# Fitting a nanobody to a bacterial DUF924 protein

How does a binder grip a surface where oily side chains, charged groups and exposed backbone lie side by side? Covering a nonpolar group is usually favorable, but a polar group stripped of water needs a new partner. This is the problem posed by a largely helical site on our target, a bacterial DUF924 domain-containing protein.

Target sequence: MQPWQPLITFWFGEETDDVTRAKRQAPLWWGKNSDTDALLASHFGELAAAAAAGELAHWADAAEGRLALILLLDQLPRNIHRGTPAAFAQDAKARDLCLKGLSLEADLALPPLGRVFFYLPLEHAESREQQARSVTLFEGLAAEQADGPARETFAGFADFARRHQVIVERFGRFPHRNAILGRQDTAEEAAFLLQPGSGF

Starting nanobody (VHH): EVQLVESGGGLVQPGRSLTLSCAASGFTVSDQLMGWYRQAPGKQRELVAAILGGLPLSADSVKGRFTISRDNAKNSIYLQMNSLRPEDTALYYCARQSWDVYRGDYYVWGQGTQVTVSS

A model of the two together, with the target as the first chain:
Amino acid sequence: MQPWQPLITFWFGEETDDVTRAKRQAPLWWGKNSDTDALLASHFGELAAAAAAGELAHWADAAEGRLALILLLDQLPRNIHRGTPAAFAQDAKARDLCLKGLSLEADLALPPLGRVFFYLPLEHAESREQQARSVTLFEGLAAEQADGPARETFAGFADFARRHQVIVERFGRFPHRNAILGRQDTAEEAAFLLQPGSGF
Amino acid sequence: EVQLVESGGGLVQPGRSLTLSCAASGFTVSDQLMGWYRQAPGKQRELVAAILGGLPLSADSVKGRFTISRDNAKNSIYLQMNSLRPEDTALYYCARQSWDVYRGDYYVWGQGTQVTVSS
């Protein structure tokens, strides 16, 4: 029906509870798989390019359309352009959609797992201010969930937000992006990059 | 015990159709990312089709000819292969793709079923 519906249905899958959905979708959401990357490029590449070109701006008039734009600008480039600067090239546009959406309370019209991806552009920002806001949003989302497996699941997302914040607070940026972006490591960053968990 | 058992391969003539089946045990196929892969002699294994996010997707090399499907009641996935060509000759594998923070991406593979397309 709506032009973003195929992408939304694909990204979140069939209806089920949030705990099962997050487990089922984890290889898509968090995996680094070249076969998956190729399928996403083939199936959604033209749509992602249209979003990057600003051709789908009117989708942001609906909360779910805004989420779809954020997925096309924040998530899909990380699959389609993995290992290149293009993976991050649309991050500012995704962040602007998130921030504007927050001011309109558009995130509150979405299911909890949709809100996770709505907020991710802030978690990806090389900005101490946006990192702090990211952590606040993810912690609040977790606190909204019922005690038990759902809260544990969303507390996990908040933990990843805090892990991102720690890095940006320390370095002002994500050192694991330096090689990709052609940025020189500082001595402290170079030492950090030898440790487990230095990249996402 | 987690197992994937492929069946339905064989010798077929070009232009014909074939359906591969993969029966899963030890887990529920609808709870997992499932796919079909193939490996021709001397080539790297390649993804043919997958169910990602509940959506059946086919690789460009077979788009419009091969379709993955799932039957939850039988805990099985299938690959419908139409308009077969000699270059489709390969060992076809069913696979489950999983992810966790320690291993990253990892797979469970079936033993494979041979498809030979020859006149």

All structures and binding effects here are computed, and none has been measured. Residues are numbered sequentially along each chain, without an antibody numbering scheme. Each variant makes one swap in the current lead, the best design so far, and is compared with it.

## D105P

What happens when proline replaces the aspartate at position 105, in the binder's CDR3 loop?

Result: D105P is predicted to destabilize the complex severely. In the starting design, D105 rests against target G31 and hydrogen-bonds to the backbone of target K32. With proline, no reliable binding arrangement emerges. Its ring cannot make that side-chain bond and may also distort the loop.

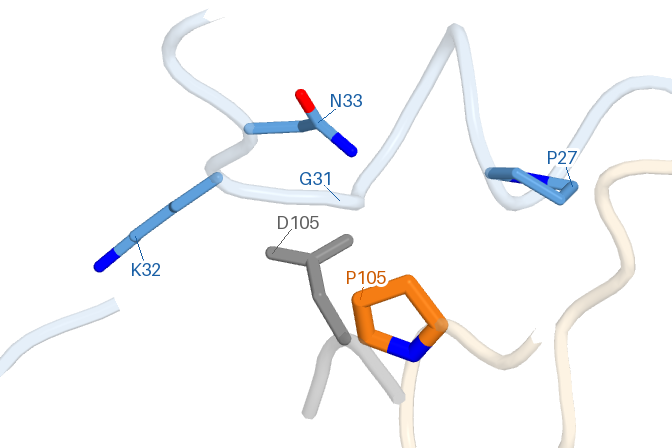
D105P, with the old side chain in gray, the new one in orange, and target P27, G31, K32 and N33 in blue. These views use one predicted model apiece and draw its polar contacts as dashes; the discussion ignores those that don't recur across predictions.

## W99V

How does the binder respond when a CDR3 tryptophan becomes a compact valine?

Result: The W99V variant is expected to be a much weaker binder. W99 lies across target A26, P27 and W30, whereas the valine variant cannot be placed with confidence. Valine is also nonpolar, but is probably too small to span this patch.

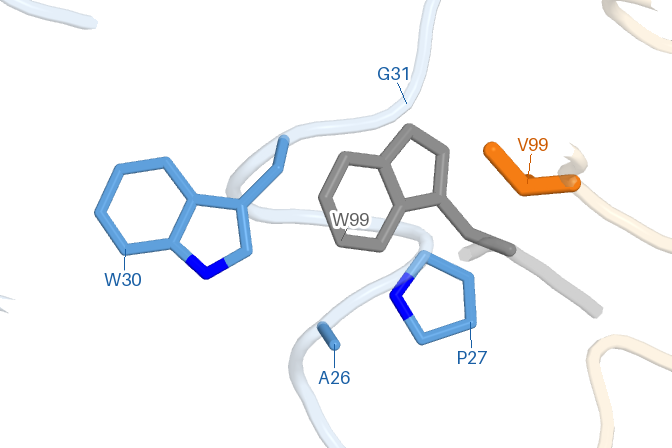
W99V beside target A26, P27, W30 and G31.

## P56T

What follows from exchanging a proline in CDR2 for threonine?

Result: P56T is predicted to stabilize the complex greatly, and this variant becomes the current lead. P56 has no lasting contact with the target, while the backbone of T56 hydrogen-bonds to target H43. Removing proline frees a backbone NH and loosens the loop, which may allow a better fit.

The nanobody also shifts on the site. Binder Q32 gains a hydrogen bond to the backbone of target R24, binder Y37 gains one to target D35, and binder L33 meets target T36. In exchange, binder L47 and L57 lose touch with target L39 and H43, respectively, and binder D60 gives up its hydrogen bond to target S42. The benefit may come from this whole rearrangement.

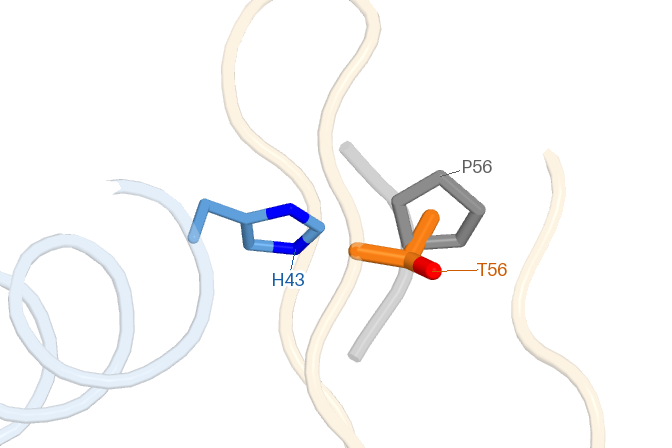
P56T near target H43, with the old binder laid onto the new pose.

## L55D

How does a negatively charged aspartate fare in place of the leucine at CDR2 position 55?

Result: A far weaker binder is expected from L55D. In the current lead, L55 nestles among target F10, L39, H43 and F44, and the variant has no dependable bound structure. This largely nonpolar cluster probably offers little compensation for pulling a carboxylate out of water.

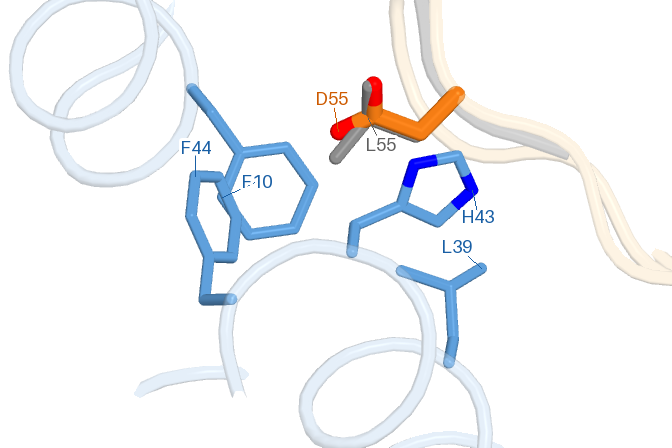
L55D laid onto the earlier design's pose, with target F10, L39, H43 and F44.

## D105F

What does an aromatic ring do at CDR3 position 105?

Result: D105F is predicted to destabilize the complex sharply. Aspartate touches target G31 and K32 and hydrogen-bonds to the K32 backbone. Phenylalanine, whose side chain has no polar group, leans on target N33 instead. Elsewhere, binder Q32 loses its bond to the backbone of target R24.

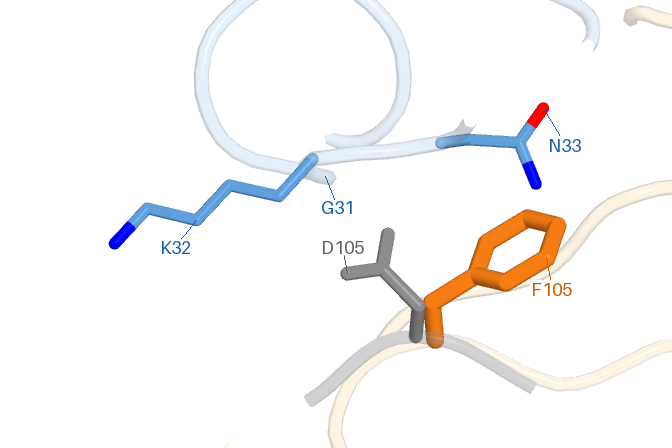
D105F beside target G31, K32 and N33.

## D105Q

What if the same position holds glutamine, which is polar but neutral?

Result: With D105Q, the nanobody is expected to be a much weaker binder. Glutamine hydrogen-bonds to the backbone of target K32 and N33 and sits against N33. However, the close fit with target G31 and K32 disappears, as does the bond from binder Q32 to target R24. Hydrogen bonding alone seems insufficient, so aspartate's short reach or its charge may matter.

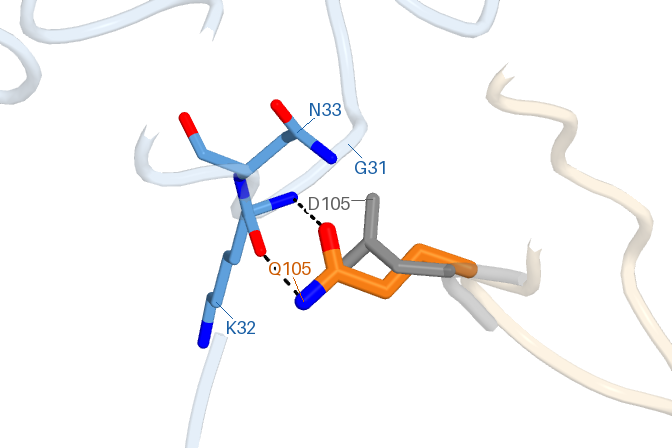
D105Q beside target G31, K32 and N33.

## L55W

How does a larger hydrophobic side chain compare with leucine at CDR2 position 55?

Result: L55W is predicted to destabilize the complex greatly. Leucine fits against target F10, L39, H43 and F44, but tryptophan yields no trustworthy placement of the binder. Its rigid double ring is plausibly too bulky for the space.

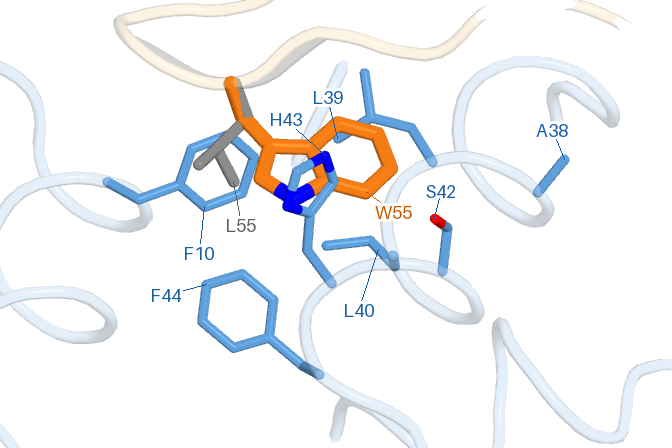
L55W laid onto the earlier design's pose, with target F10, A38, L39, L40, S42, H43 and F44.

## L55E

And what of glutamate at position 55, with its charge on a longer, more flexible arm than aspartate's?

Result: The L55E variant is expected to be a far weaker binder. No convincing complex takes shape once leucine leaves the cluster around target F10 and L39. Taken together, the swaps here suggest a need for both nonpolar character and moderate size.

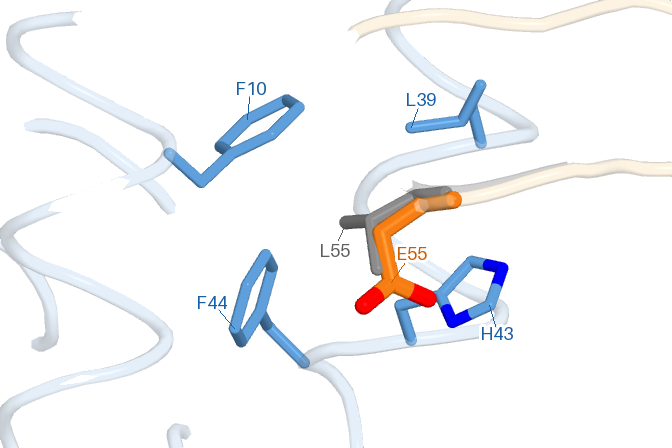
L55E laid onto the earlier design's pose, with target F10, L39, H43 and F44.

## G53Q

What changes when a CDR2 glycine acquires a glutamine side chain?

Result: G53Q is predicted to stabilize the complex and joins P56T in the current lead. Glycine makes no persistent contact, while glutamine lies against target F10 and hydrogen-bonds to its backbone. Nonpolar methylene groups tipped with an amide appear well matched to a spot offering both an oily surface and a polar partner.

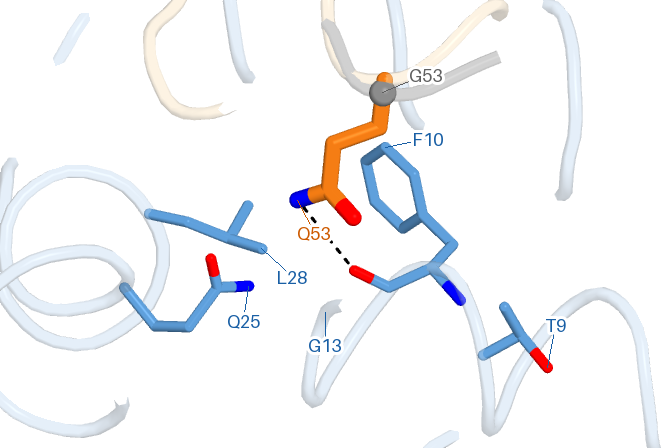
G53Q among target T9, F10, G13, Q25 and L28.

## W99Y

How does tyrosine compare with tryptophan at CDR3 position 99?

Result: W99Y leaves the predicted stability essentially unchanged, and the current lead keeps tryptophan. Both residues cover target A26, P27, W30 and G31. This suggests that a broad aromatic face matters more than the particular ring.

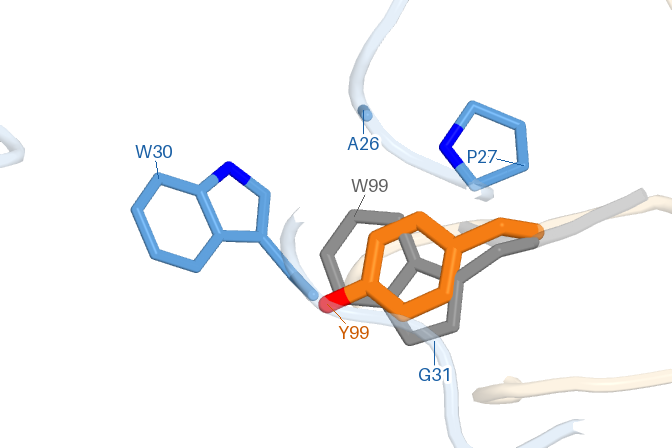
W99Y beside target A26, P27, W30 and G31.

## Q32Y

What is the effect of tyrosine in place of glutamine at CDR1 position 32?

Result: The Q32Y variant is expected to be a stronger binder and becomes the current lead. By this stage Q32 only grazes target R24 and P27, and tyrosine makes no consistent contact with the target. The contacts do not explain this gain.

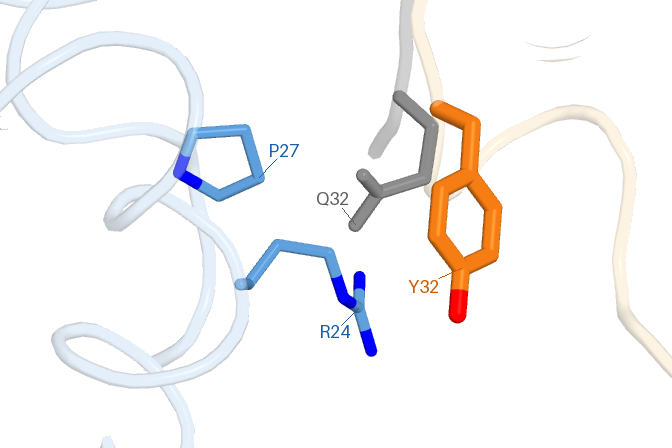
Q32Y with target R24 and P27.

## D31G

What happens when the neighboring CDR1 aspartate is trimmed to glycine?

Result: D31G is predicted to destabilize the complex. D31 lies against target R24 and forms a salt bridge with it, whereas glycine only brushes that arginine. Binder L33 also loses contact with target T36. Removal of the charge pair is the likeliest cause, perhaps compounded by a looser loop.

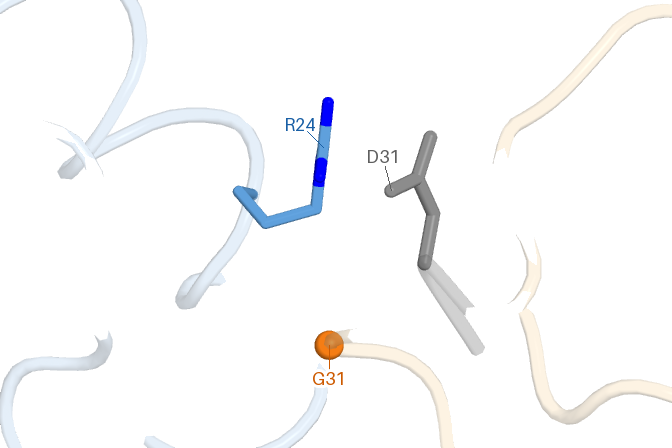
D31G beside target R24.

## W99I

How does isoleucine, a branched hydrophobic residue, fare at CDR3 position 99?

Result: A weaker binder is expected from W99I. Isoleucine retains the contact with target P27 but loses those with A26, W30 and G31. Alongside valine and tyrosine, this points to a patch better covered by a flat ring than by a branched chain.

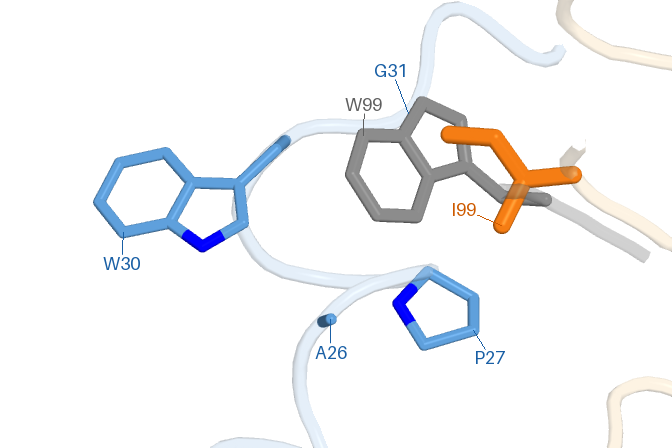
W99I beside target A26, P27, W30 and G31.

## L33Y

What comes of replacing the leucine at CDR1 position 33 with tyrosine?

Result: L33Y is predicted to destabilize the complex severely. Leucine touches target D35 and T36, while tyrosine touches only D35. The long, rigid ring may fit poorly against this helix, though the lost contact alone hardly explains so large an effect.

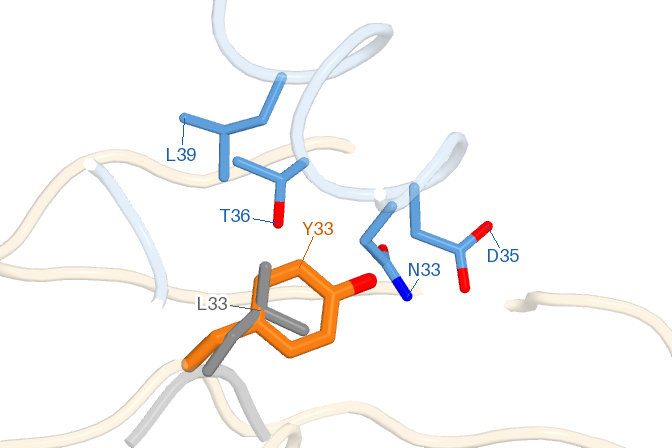
L33Y among target N33, D35, T36 and L39.

## D105F in the Q32Y/G53Q/P56T background

How does phenylalanine behave at CDR3 position 105 now that CDR1 and CDR2 carry further swaps?

Result: Here too, the D105F variant is expected to be a much weaker binder. The ring settles against target N33, giving up aspartate's contacts with target G31 and K32, including the backbone hydrogen bond. Binder Q97 trades its packing against target N33 for a hydrogen bond, and binder W99 loses contact with target W30 and G31. The disturbance appears to spread through CDR3.

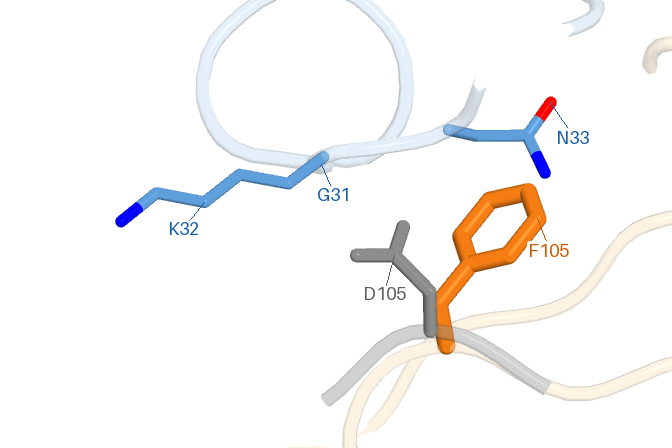
D105F beside target G31, K32 and N33.

## The overall lead: Q32Y/G53Q/P56T

The best design carries Q32Y/G53Q/P56T. It is expected to be a much stronger binder than the starting nanobody, and its interface is modelled with confidence.

Final sequence: EVQLVESGGGLVQPGRSLTLSCAASGFTVSDYLMGWYRQAPGKQRELVAAILQGLTLSADSVKGRFTISRDNAKNSIYLQMNSLRPEDTALYYCARQSWDVYRGDYYVWGQGTQVTVSS

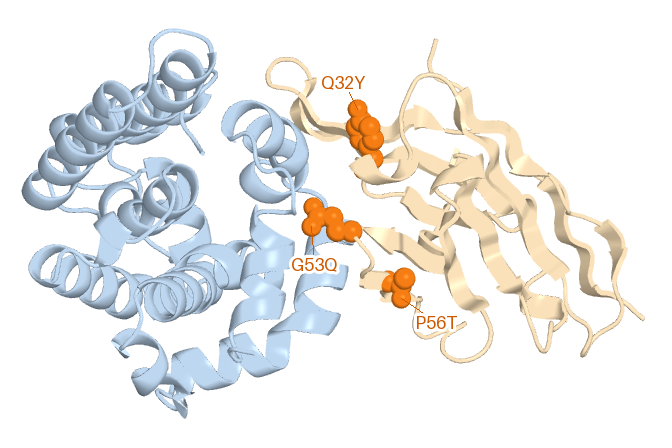
The final complex, with the target in pale blue, the binder in pale orange, and the Q32Y/G53Q/P56T side chains as orange spheres.

## What this target wants from a binder

The predictions favor nonpolar anchors of the appropriate shape. Binder position 55 suits leucine, set among target F10, L39, H43 and F44. Position 99 suits tryptophan or tyrosine, spread over target A26, P27, W30 and G31, and position 33 suits leucine, against target D35 and T36.

Around these anchors, they favor well-placed polar groups: binder D31 paired with target R24, binder D105 at the backbone of target K32, and binder Q53 reaching target Q25 and the F10 backbone. Threonine is preferred to proline at binder position 56, and tyrosine to glutamine at 32, the latter for unclear reasons. Binder Y37 and Y107 also hydrogen-bond to target D35, though no variant tests them.

The predictions argue against negative charge or a bulky ring at binder position 55, branched aliphatic residues at 99, tyrosine at 33, and giving up the aspartate at 31 or 105.